# Minibinder design against Armadillo repeat-containing protein 7

The target is Armadillo repeat-containing protein 7 from Mesangiospermae, or possibly one domain of it.

Target sequence: MRLYFTAESKERVVAHLANFAYDPYNFSFLRQLNVLELFLDCITEPNEKLVEFSAGGICNCCVDPANAVIIAECGGIPLITQCLSSPVRNTVNYALGALYYLCNNSNKEEILKPEVVEVIKRYAAAGAVSVSFSNLAQAFMEKHLPGQT

Starting binder: DREEEYRELKQKIRQAQFEVIRVVIRVLRFGDDDDEDVEEEEEELLKSFKKLEEVFEEAKEKGLSLEDVYLSEDALALFEEIVEIFLER

Predicted structure:
Amino acid sequence: MRLYFTAESKERVVAHLANFAYDPYNFSFLRQLNVLELFLDCITEPNEKLVEFSAGGICNCCVDPANAVIIAECGGIPLITQCLSSPVRNTVNYALGALYYLCNNSNKEEILKPEVVEVIKRYAAAGAVSVSFSNLAQAFMEKHLPGQT
Amino acid sequence: DREEEYRELKQKIRQAQFEVIRVVIRVLRFGDDDDEDVEEEEEELLKSFKKLEEVFEEAKEKGLSLEDVYLSEDALALFEEIVEIFLER
């Protein structure tokens, strides 16, 4: 039982690992320790705090191309895309940020299905509700959806 | 040669921190699968944490500032969570 992390202690550990991922100095370390795989395991959990923290960790890591490759190869794209449906604002924001960095010419059709594009457009238009969501969604559209308002 | 000794000790401390975190991640990913596996992971975590304590004590004895050898504040916080969850019962 003590080795089984409580929901709260697991949340705190994953949050610390996600913060650890904020520093690019740690990216090689995170890859060696399979932290990315842990975040992907956690992103499917019913615990919304755990999903939020692991999505944050994934978003922090995705700025690094080597991390992005691993996340994509582990099947992370459909899992991260599902997070766009979350009721938790930070989870949606982190998912948009992760997809922004993960999206490239080779996987654009996989990521930018019509229903995903509509979510991104809605968030881009939502500036009065959340400027950070709107700014991120607009940056996504500028980079990956040129010619769309 | 003292500079080389400090460099080697810092690397040893860094590796001990990595090992604790590696075991924690394995536990979080796989530790709920089987009672037998849980006991083995607990023993490995305890062993890795004892090793970390030994190298931190060696650093203290040699006058190395521990603030210079932590991987990060979040790594320190994670080690404190392990102590509370696993070892402070």

All structures and binding effects described here are computed estimates that would need to be confirmed by experiment.

1. Introducing I25T into the starting binder, the first parent, leaves its predicted affinity about unchanged. On helix 1, I25 lies against target L33, V35 and L38, and the smaller threonine still reaches the last two. Its branched shape and methyl group probably preserve enough of the packing. The edit is not kept.

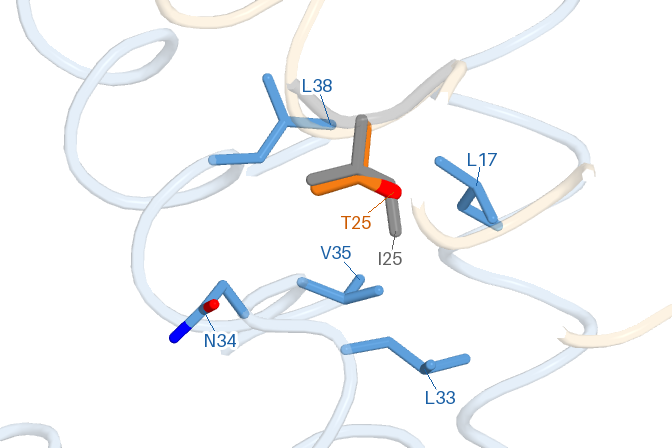
I25T near target L17, L33, N34, V35 and L38, with the old side chain gray, the new one orange and target residues blue. Only one of the repeated predictions is pictured each time, with dashes for its possible hydrogen bonds; only those that persist from model to model count as bonds in the text.

2. After R89E, the binder is expected to bind much as before. Its terminal arginine has no stable partner, whereas the glutamate meets target R2. Elsewhere, binder L78 loses touch with target L17, which may offset any gain. The parent stays.

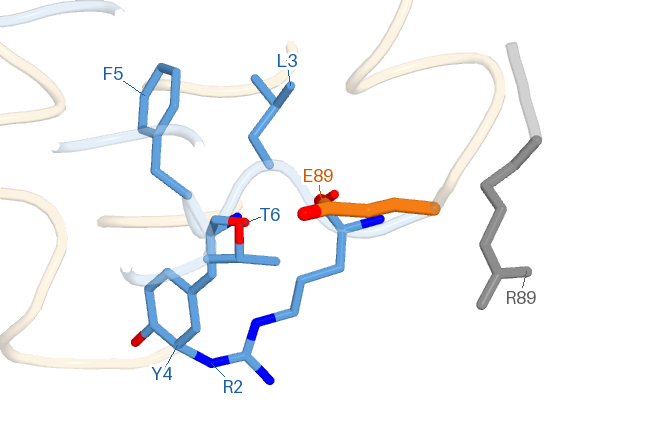
R89E with target R2, L3, Y4, F5 and T6, the old binder overlaid on the new pose.

3. For the F18M+R22K+A75P variant, predicted affinity falls relative to the parent. M18 retains target F29 and adds Q32, K22 still meets target L33, and P75 only grazes target F20, as alanine does. Some contacts form elsewhere, but binder D74 loses its hydrogen bond to target H16 and its contact with F20, and binder A77 also leaves H16. Proline may disturb the start of helix 3, though the edits are not tested separately. None is kept.

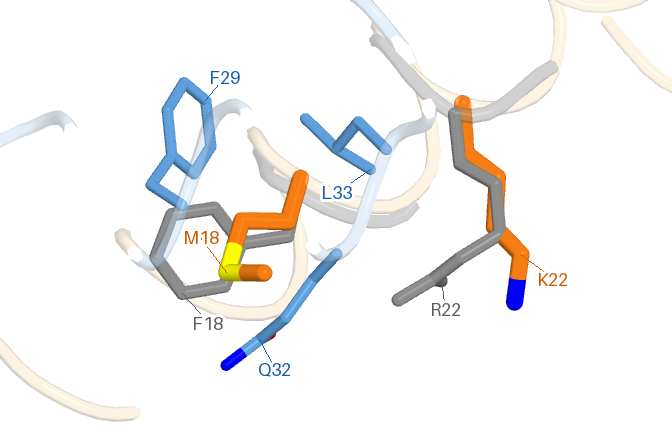
F18M and R22K beside target F29, Q32 and L33.

4. After I25S+R29A+D32T, the computed affinity is far lower, and the binder cannot be placed reliably on the target. In the parent, I25 covers a hydrophobic patch, R29 lies along target E37 and L38 and forms a salt bridge with D41, and D32 only brushes target Y4. Shortening two interface side chains on helix 1 is a plausible cause, but their shares are unknown. The parent stays.

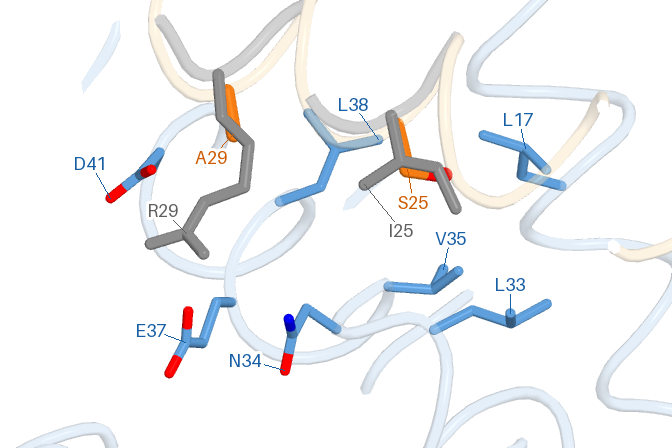
I25S and R29A with target L17, L33, N34, V35, E37, L38 and D41.

5. The R89Q variant is predicted to bind about as strongly as the parent. Glutamine makes only a glancing contact with target Y4. With positive, negative and neutral residues faring alike, charge at the binder's last position seems to matter little in this parent. The edit is dropped.

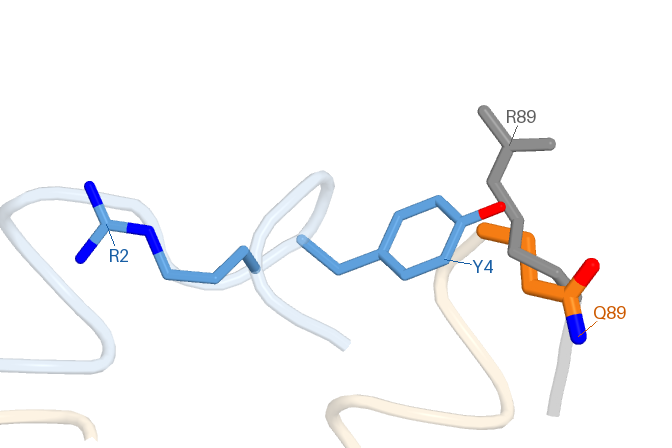
R89Q near target R2 and Y4.

6. Introducing R29P into the binder greatly decreases its predicted affinity and leaves no dependable model of the complex. Proline cannot replace the salt bridge to target D41 and, lacking a backbone NH, may also distort helix 1. Both variants without R29 fare badly, which suggests that the arginine matters, although neither isolates its charge. The parent is retained.

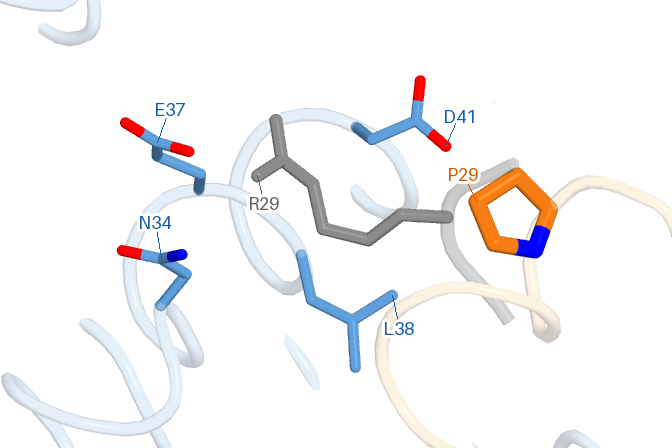
R29P beside target N34, E37, L38 and D41.

7. After L78E, the binder is expected to bind more loosely. On helix 3, L78 rests against target V13 and L17, while glutamate instead hydrogen-bonds to target H16. The binder shifts, and its D74 and A77 lose their hydrogen bond and packing, respectively, with that histidine. The new bond apparently cannot repay these losses and the missing hydrophobic contact. L78 stays.

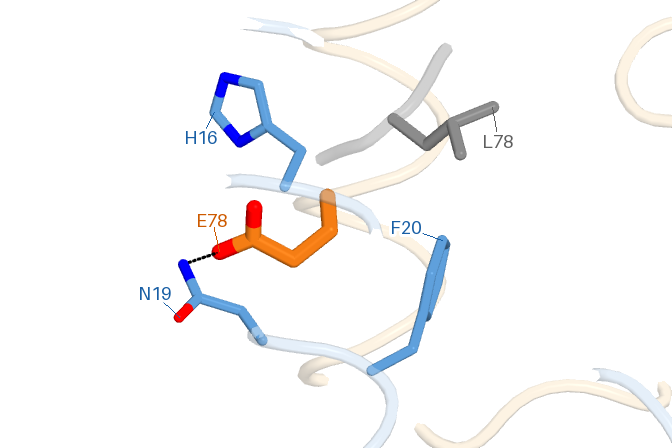
L78E with target H16, N19 and F20, the old binder overlaid on the new pose.

8. For the G31M variant, modelled affinity stays about level with the parent. Methionine reaches target F5 from the loop after helix 1, where glycine has no lasting contact, and binder L46 and R89 engage the target's N-terminus. These extra contacts bring no evident benefit, and the edit is not kept.

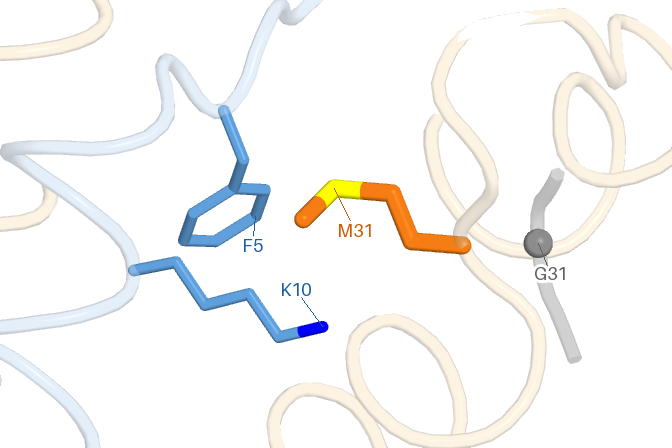
G31M near target F5 and K10.

9. After F18W, the predicted affinity is higher. Phenylalanine on helix 1 touches only target F29, whereas tryptophan spans target N26, F29 and L33. Binder I25 also gains contact with target L17. The larger ring probably covers this mostly nonpolar helical face more completely. This variant becomes the parent.

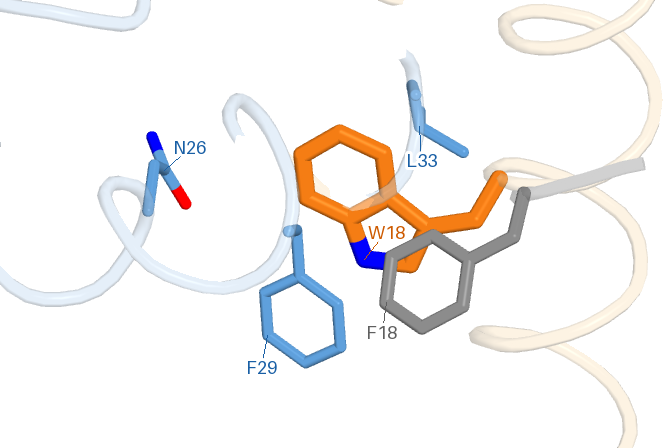
F18W beside target N26, F29 and L33.

10. The I25T+I85V+R89N variant is predicted to bind more strongly than the parent. T25 keeps target V35 and L38 but gives up L17 and L33, and V85 still meets target F5. N89 lies against target L3, replacing the hydrogen bond that R89 makes to the target's R2 backbone in this parent. Binder V24 gains target F5, while binder I21 loses target L33. The contacts do not clearly explain the gain, and no single edit can be credited, with I25T alone neutral in the earlier parent. All three join F18W in the new parent.

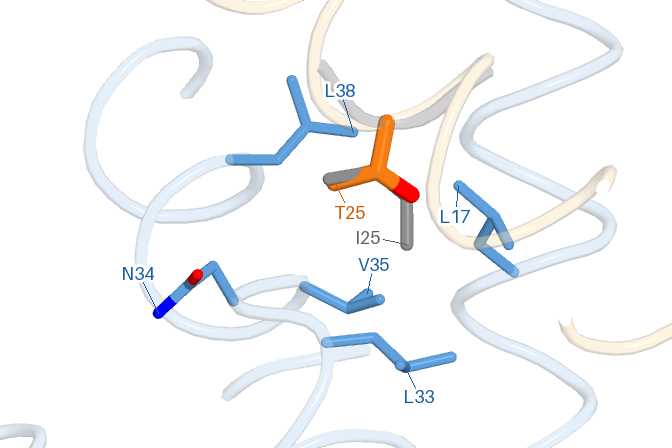
I25T among target L17, L33, N34, V35 and L38.

11. Introducing V27L+D33E+S72P into the binder sharply decreases its computed affinity. V27 sits against target F5, but leucine only skims it, and binder V24 loses it too. P72 gains packing with target F20 and N26, while binder L78 moves from target L17 to F20. Binder position 33 remains marginal. Poorer fit around F5 or a stiffened loop before helix 3 could be responsible. The parent stays.

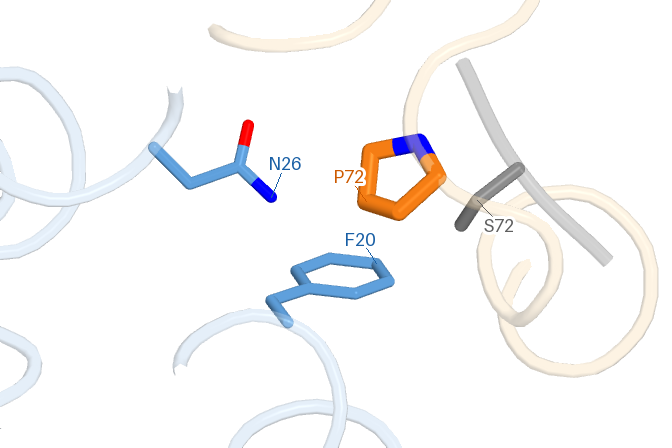
S72P near target F20 and N26.

12. After D33E alone, the binder is expected to bind as before. This loop position loses its faint contact with target R2, which binder E39 now touches. The result points toward V27L, S72P or the combination as the cause of the previous loss. The edit is not kept.

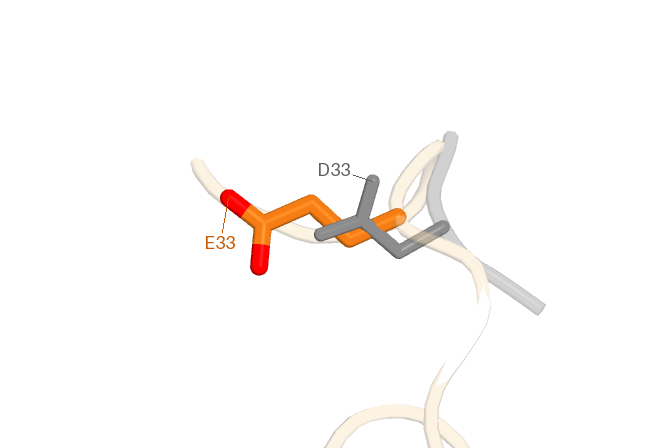
D33E, with no target residue near enough to draw.

13. For the D74A variant, predicted affinity falls far below the parent's. On helix 3, D74 hydrogen-bonds to target H16 and N19. Alanine still touches target N19 and F20 but makes neither bond and no longer reaches H16. Since this edit stands alone, it is good evidence that the site needs a polar partner as well as packing. D74 stays.

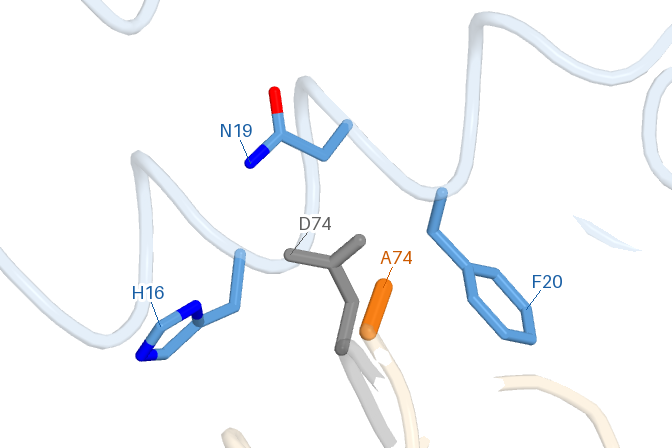
D74A beside target H16, N19 and F20.

14. After R14Y+L78Q+V85Q, the modelled affinity is much lower. Either residue at binder position 14 only brushes target Y25. Q78 trades packing against target V13 and L17 for a hydrogen bond to H16, Q85 trades target F5 for a hydrogen bond to S9, and the binder shifts. As with L78E, polar bonds seem a poor substitute for nonpolar contact here, although the edits' separate effects are unknown. None is kept.

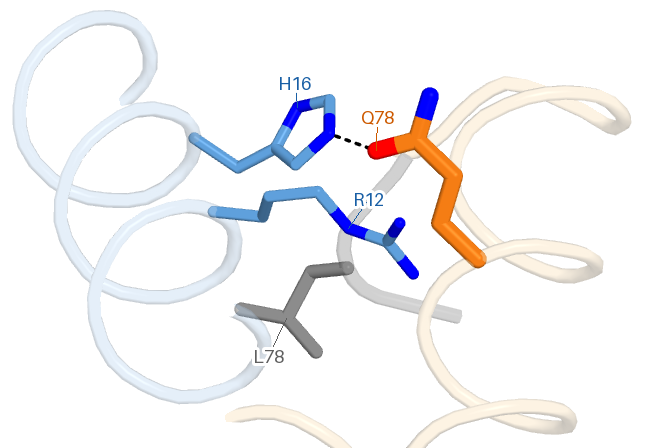
L78Q with target R12 and H16, the old binder overlaid on the new pose.

15. The D33E+E42A+A77G variant is predicted to bind far less strongly than the parent. From helix 2, E42 forms a salt bridge with target R2 and a hydrogen bond to the backbone of target L3, and alanine loses both. G77 lacks the methyl group that rests on target H16 and may loosen helix 3. D33E again makes no lasting contact and is neutral alone, so E42A, A77G or both are the likely cause. The parent stays.

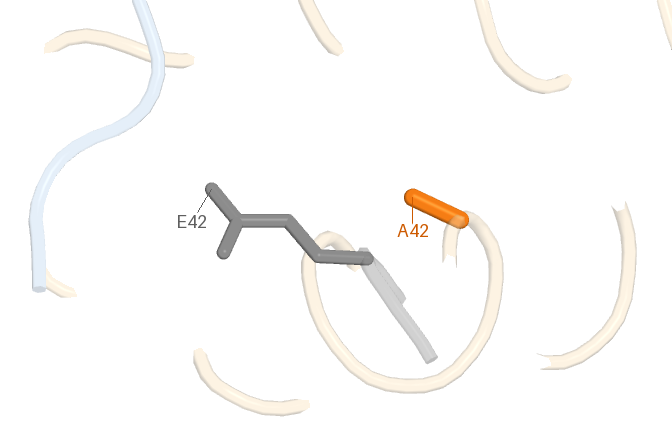
E42A, with the old binder overlaid on the new pose and no target residue near enough to draw.

16. Introducing A59M into the binder leaves its predicted affinity essentially unchanged. Neither residue at this helix 2 position has a persistent contact with the target, which probably explains the tolerance. The edit is not kept.

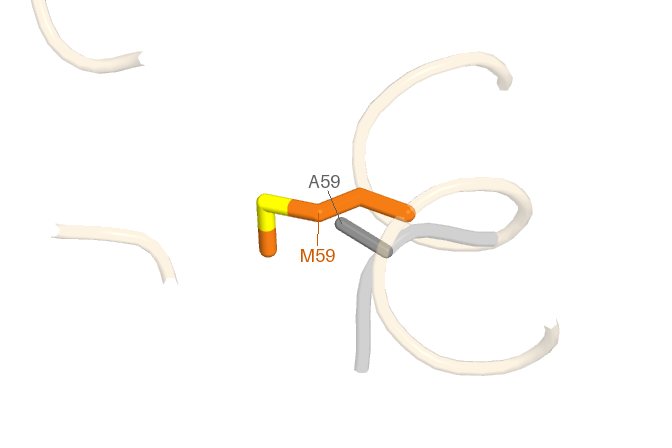
A59M, with no target residue near enough to draw.

The best design overall is that of trial 10, carrying F18W+I25T+I85V+R89N. It is predicted to bind far better than the starting binder, and its interface is modelled with confidence.

Final binder: DREEEYRELKQKIRQAQWEVIRVVTRVLRFGDDDDEDVEEEEEELLKSFKKLEEVFEEAKEKGLSLEDVYLSEDALALFEEIVEVFLEN

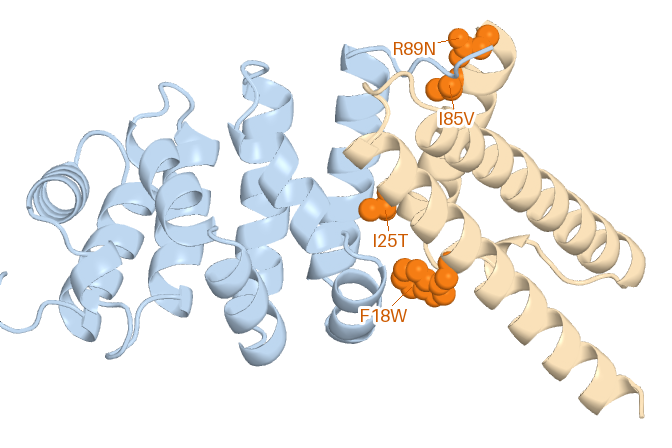
The final complex, with the target pale blue, the binder pale orange and the side chains changed from the start as orange spheres.

On binder helix 1, the predictions favor a large aromatic residue at position 18, where tryptophan covers target F20, N26, F29 and L33. Position 25 accepts isoleucine or threonine against target V35 and L38, and R29 is best kept opposite target D41. Binder V24, V27 and L28, together with V85 on helix 3, give target F5 a nonpolar setting.

On helix 3, they favor aspartate at 74 to hydrogen-bond with target H16 and N19, and a hydrophobic leucine at 78 against target V13 and L17. Binder A77 against target H16 and binder E42 against target R2 and L3 also look worth preserving, though they are only tested together. Binder positions 31, 33, 59 and 89 tolerate the single edits tried.

The predictions disfavor polar residues at 78, removal of the D74 hydrogen bonds, and proline at 29. Prolines at 72 and 75 also deserve caution, though that evidence comes only from combined edits.